# A nanobody against 4-carboxymuconolactone decarboxylase, one mutation at a time

We began with a nanobody modelled against two helical stretches and a short loop of a bacterial enzyme, 4-carboxymuconolactone decarboxylase. Every structure and every change in binding here was computed, and none was measured at the bench.

The target: MSNDKSDNVFFDLGLQVRKEVLGAAYVDNTLNQSSDFDREFQRWITSTAWGAIWGRTELSLRDRSLITITQLASLGNLEELALHLRATKNTGLSKSDVKEALMQVGVYSGVPAANAAFRIAKKVFEEMED

The starting nanobody: EVQLVESGGGVVQPGGSLRLSCAASGFNIDDYYMSWVRQAPGKGPEWVSSILGRRTIILYADSVKGRFTISRDNSKNTLYLQMNSLRPEDTALYYCARDKQMLNIENLEYSSQGTLVTVSS

Folding the sequences together gives this model.
Amino acid sequence: MSNDKSDNVFFDLGLQVRKEVLGAAYVDNTLNQSSDFDREFQRWITSTAWGAIWGRTELSLRDRSLITITQLASLGNLEELALHLRATKNTGLSKSDVKEALMQVGVYSGVPAANAAFRIAKKVFEEMED
Amino acid sequence: EVQLVESGGGVVQPGGSLRLSCAASGFNIDDYYMSWVRQAPGKGPEWVSSILGRRTIILYADSVKGRFTISRDNSKNTLYLQMNSLRPEDTALYYCARDKQMLNIENLEYSSQGTLVTVSS
Repeated sequence: MSNDKSDNVFFDLGLQVRKEVLGAAYVDNTLNQSSDFDREFQRWITSTAWGAIWGRTELSLRDRSLITITQLASLGNLEELALHLRATKNTGLSKSDVKEALMQVGVYSGVPAANAAFRIAKKVFEEMED
Repeated sequence: EVQLVESGGGVVQPGGSLRLSCAASGFNIDDYYMSWVRQAPGKGPEWVSSILGRRTIILYADSVKGRFTISRDNSKNTLYLQMNSLRPEDTALYYCARDKQMLNIENLEYSSQGTLVTVSS
């Protein structure tokens, strides 16, 4: 199914998008930590999630970031949530935007999930302050 | 109205260089993936390079990496392709396009008419 040129393009795109959203230092560290065990998985994530989906322009980076944060909070994926909360400095979400998103999580995914997400967001935002 | 007008094609010897330009009107080129696509005689279109200026994203086909450089001048709303170390297989009609669907050159929103680049020994 995949065209070799298409696969390379989505990886190249995905790498640039991933660095834009998560920060070049973080991505470089993640890739430097990879080994024969997970290198193919890291390449696959970069091509698919970051290239094929995050690289689309039908939604802004802000909108995609907002969707991602609500999904992670709702599912209780708190370590990944913290990562994407730090990414908000790059994606254009304000602290007010995040607050409203987590309020929504409380209504549709439950108070315990939202409460945990608020605790993580407070910690992350304090760590991002100078 | 959206318009794309390219220029800069011509005849060049192998190893030579050309710079293509694509002036855009009716939209801001920084907001879209802007692409160069080429079509050799008797072949289908081949994606060459793309840029999304607002986010400083630049992509190249493997066949042109290291030889071609895509760029833009937002103040002139103009897209460029600097082609160096040209080879006969680069001979094609080159056109620029606005692409919003993840580099899908078979479904481009808008494209220019094209400028012929001939690389002959």

Numbering ran sequentially along each chain, with no antibody scheme. On the target's N-terminal helix, L13 was surrounded by binder residues Y33, I57, L59 and M102, while target V9 met the binder's W47 and L103. Binder R55 and K65 formed salt bridges with target E20 and D12, respectively, and the backbone of binder I58 hydrogen-bonded to target Q16.

Each step made one mutation in the reference, meaning the best nanobody so far, and was compared with it.

## Step 1: M102V

M102V, in CDR3, left predicted affinity essentially unchanged. Methionine had rested against target L13, and the shorter, branched valine touched both L13 and F10. The extra hydrophobic contact brought no evident benefit, so the starting design remained the reference.

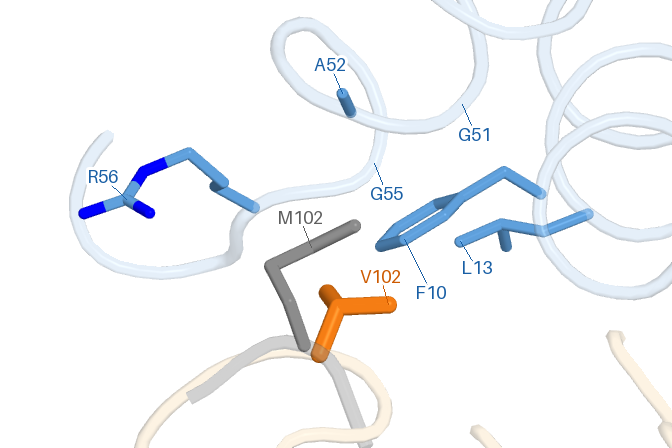
M102V, with the old side chain in gray, the new one in orange and target residues, including F10 and L13, in blue. The close-ups each come from a single predicted structure, whose polar contacts are dashed; the description keeps to bonds found in a majority of the models.

## Step 2: L59V

With L59V, the modelled interaction got weaker, and the mutation was dropped. Binder L59, on the strand just after CDR2, had lain against target D12 and L13. The variant could not be placed reliably, so its contacts were unknown. Valine, hydrophobic but one carbon shorter, may have fallen short of the helix.

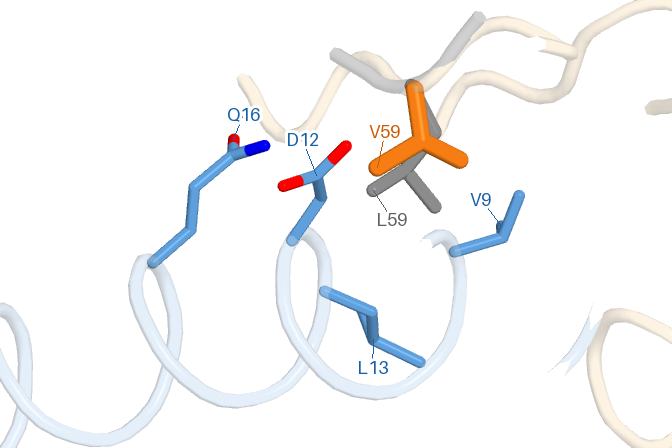
L59V beside target V9, D12, L13 and Q16.

## Step 3: L59K

L59K brought a large predicted loss. You might have expected lysine to pair with target D12, but no dependable binding arrangement emerged. Leucine had also covered target L13, and a charge was probably a poor exchange for that hydrophobic contact. Leucine stayed.

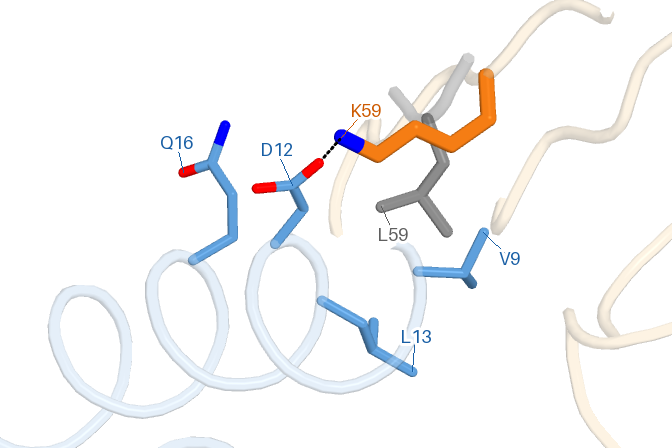
L59K with target V9, D12, L13 and Q16.

## Step 4: L59R

Predicted affinity decreased sharply with L59R, which was also set aside. Arginine offered a longer reach and a broader charged group, yet the nanobody's placement was again uncertain. Together with lysine, this suggested that fitting against target L13 mattered more here than complementing the charge of D12.

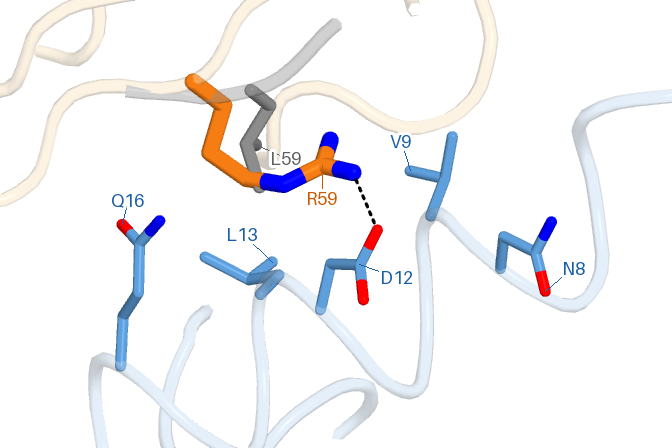
L59R among target N8, V9, D12, L13 and Q16.

## Step 5: L52P

L52P made the modelled interaction much weaker and was discarded. This CDR2 leucine had leaned on T57 in the target's loop, whereas the proline variant gave no trustworthy contacts. Proline restricts the backbone and lacks an amide hydrogen, so it may have distorted CDR2 as well as removing a contact.

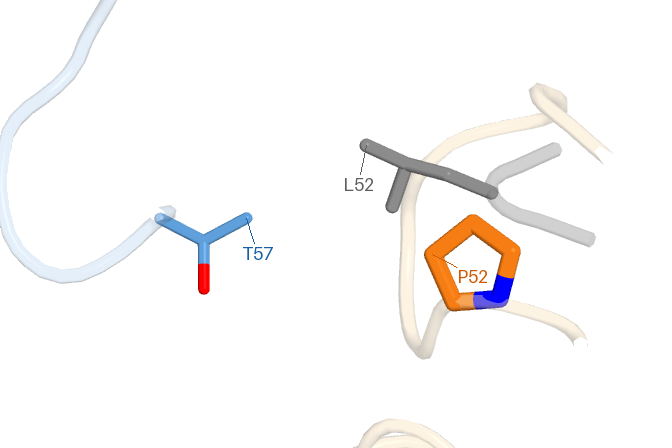
L52P next to target T57.

## Step 6: Y33F

Y33F produced a predicted loss, so tyrosine was retained. In CDR1, its ring had touched target L13 and T57, and it had hydrogen-bonded to the backbone of target G55. Phenylalanine lacked only the hydroxyl, which pointed to that bond as useful, although the variant's position was too uncertain to confirm this.

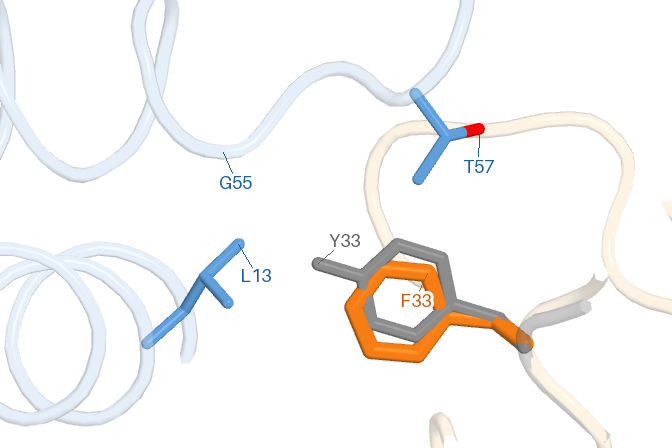
Y33F with target L13, G55 and T57.

## Step 7: L59Y

Back at binder position 59, L59Y decreased predicted affinity steeply and was rejected. No convincing complex showed what replaced leucine's contacts with target D12 and L13. A rigid ring tipped with a hydroxyl may have been too bulky for the space against the helix.

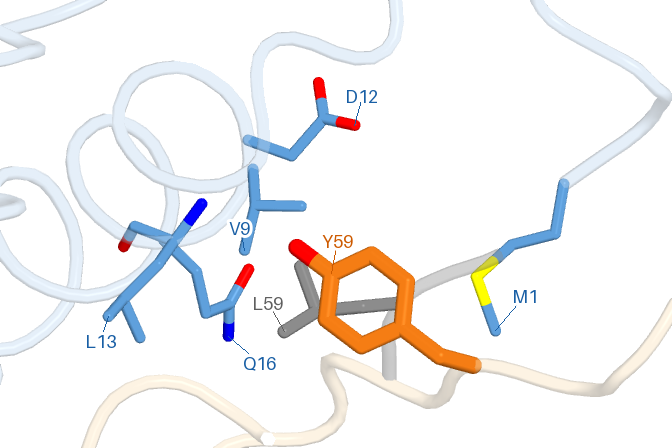
L59Y with target residues including V9, D12, L13 and Q16.

## Step 8: T56A

T56A made no appreciable difference to the modelled interaction, and the reference stood. This CDR2 threonine had only grazed target Q16, and alanine did the same. Threonine's hydroxyl and branching therefore seemed to contribute little.

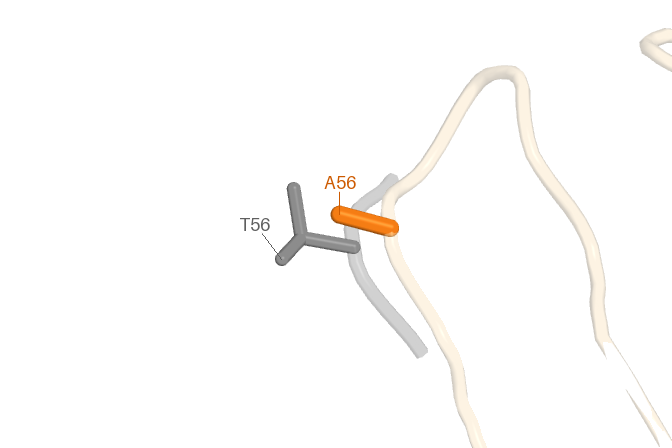
T56A, with no target residue near enough to be drawn.

## Step 9: L59F

A large predicted loss followed L59F, and leucine again stayed. The variant had no reliable placement to compare with leucine's fit against target D12 and L13. Because phenylalanine fared as poorly as tyrosine, the ring looked a likelier culprit than the hydroxyl. Hydrophobicity alone was apparently insufficient.

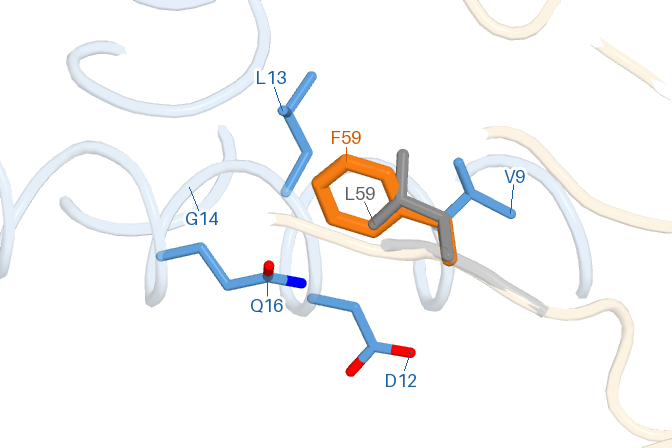
L59F laid onto the earlier design's pose, with target V9, D12, L13, G14 and Q16.

## Step 10: R55Y

Predicted affinity held about level with R55Y. The CDR2 arginine had contacted target E20 and L61 and formed a salt bridge with E20. Tyrosine kept both neighbours but lost the bridge, and the nanobody shifted on the target. The charge thus seemed dispensable if a large side chain covered that patch. With nothing gained, arginine remained.

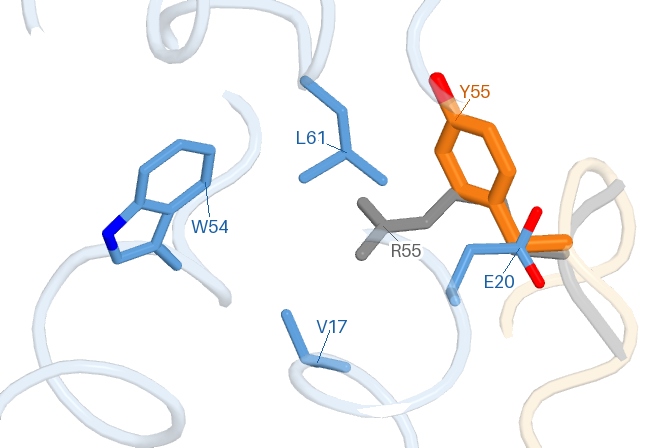
R55Y among target V17, E20, W54 and L61.

## Step 11: L108P

With L108P, the modelled interaction got stronger, and this variant became the reference. Neither leucine nor proline at this position, late in CDR3, made consistent contact with the target, so direct contacts did not explain the result. One possibility was that proline restrained the loop in a shape suited to binding.

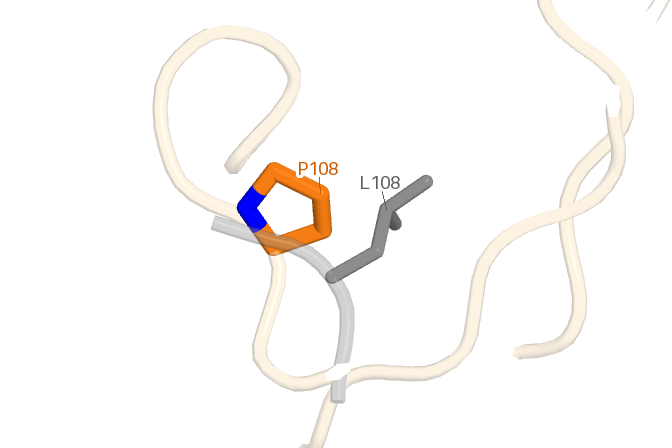
L108P, with no target residue close enough to appear.

## Step 12: Y33N

Y33N, made on the new reference, caused a large predicted loss and was dropped. Here tyrosine had lain against target L13, G55 and T57, still bonded to the G55 backbone. Asparagine can form hydrogen bonds, but it probably lacked the ring's reach and surface. Its own contacts could not be established.

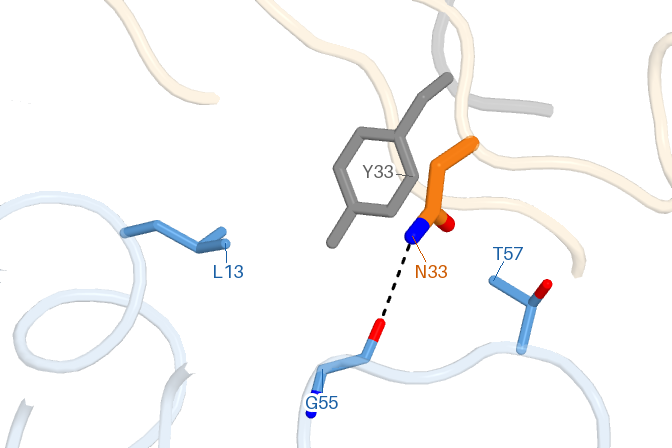
Y33N beside target L13, G55 and T57.

## Step 13: Y33L

The modelled interaction also got much weaker with Y33L, leaving tyrosine in place. Leucine offered a hydrophobic partner for target L13, but neither a flat ring nor a hydroxyl for target G55, and no reliable arrangement was found. The substitutions at this position together suggested that both ring and hydroxyl mattered.

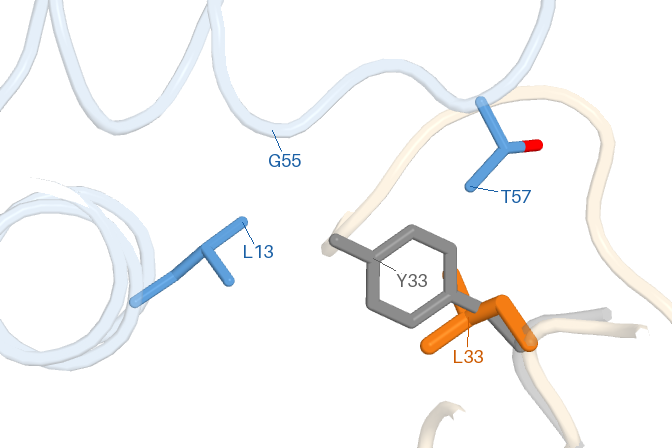
Y33L superimposed on the earlier design's pose, with target L13, G55 and T57.

## Step 14: K100H

K100H decreased predicted affinity and was not kept. The CDR3 lysine had rested against target E58 and made backbone hydrogen bonds with target T57. Histidine preserved these and added another hydrogen bond to T57, but neighbouring binder Q101 lost its bond to target E58. The cost next door may have outweighed the new contact.

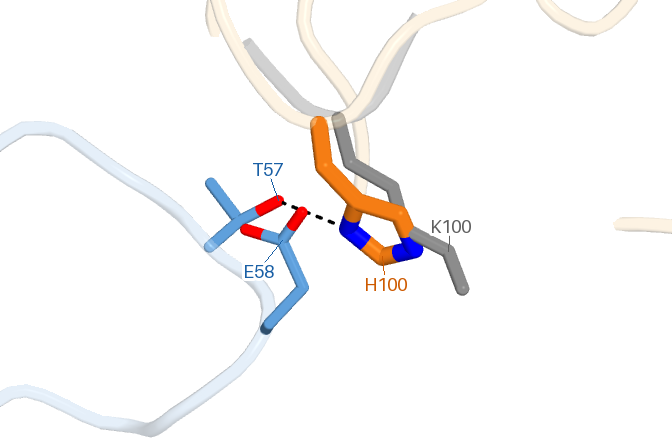
K100H alongside target T57 and E58.

## Step 15: M102V

M102V, now tried alongside L108P, gave a predicted gain, making M102V/L108P the reference. As before, valine touched target F10 and L13, where methionine had reached only L13. Elsewhere, binder D62 gained a hydrogen bond to target N8, and binder L52 lost contact with target T57.

Why had the same mutation been neutral in step 1? The backgrounds differed only at position 108, so the proline may have positioned CDR3 to make better use of valine.

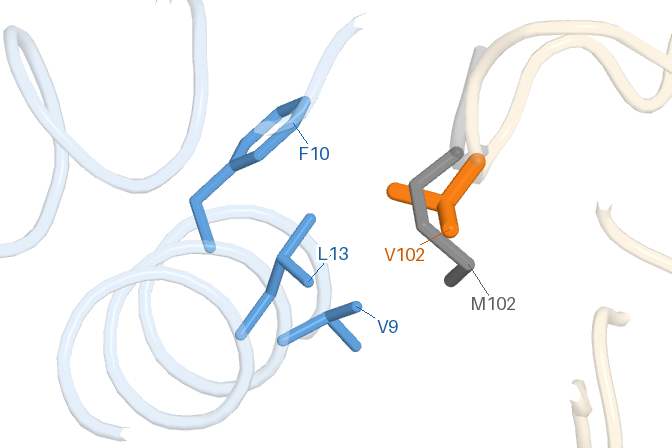
M102V with target V9, F10 and L13.

## Step 16: T56G

Predicted affinity increased with T56G, and the mutation was kept. Glycine, like threonine, only brushed target Q16, so the contacts offered no explanation. Glycine may have eased the CDR2 turn by allowing backbone angles unfavorable for threonine or alanine, though the neutral alanine result came from a different background.

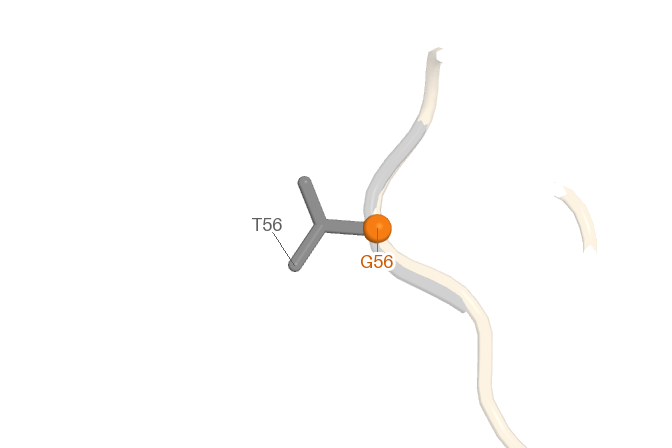
T56G, with no target residue within drawing range.

## The resulting design and what the predictions favored

The best design of the series was T56G/M102V/L108P. It showed a large predicted gain over the start, with moderate confidence in its modelled interface.

Its sequence: EVQLVESGGGVVQPGGSLRLSCAASGFNIDDYYMSWVRQAPGKGPEWVSSILGRRGIILYADSVKGRFTISRDNSKNTLYLQMNSLRPEDTALYYCARDKQVLNIENPEYSSQGTLVTVSS

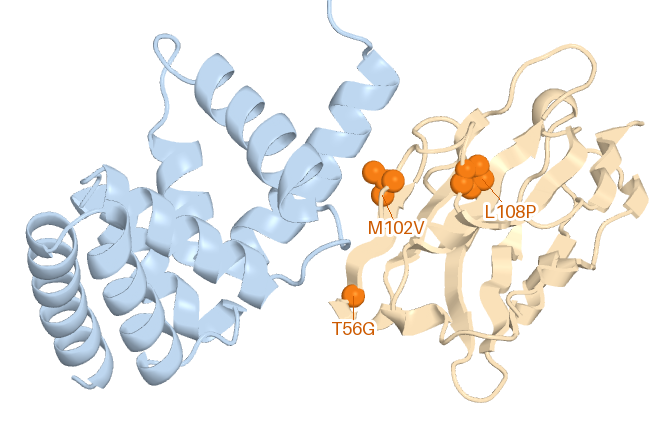
The whole final complex, with the target in pale blue, the binder in pale orange and the side chains that differ from the start as orange spheres.

So what did this target want? The predictions favored hydrophobic cover for target V9, F10 and L13, supplied by binder Y33, W47, I57, L59, V102 and L103. Polar contacts surrounded that patch: binder K65 with target D12, the binder I58 backbone with target Q16, and binder K100 and Q101 with the target loop from R56 to E58. Binder positions 47, 57, 58, 65, 101 and 103 were never varied, so their roles rested on the models alone.

Among the binder positions tested, the predictions favored tyrosine's ring and hydroxyl at 33, leucine's medium-sized aliphatic shape at 59, and lysine over histidine at 100. Position 55 accepted arginine or tyrosine. Proline at 108 and glycine at 56 helped, possibly through loop shape, and compact valine was preferred at 102 once that proline was present. The changes to avoid, by these predictions, were proline at 52, removal of the ring or hydroxyl at 33, and a shorter or, above all, positively charged or aromatic side chain at 59.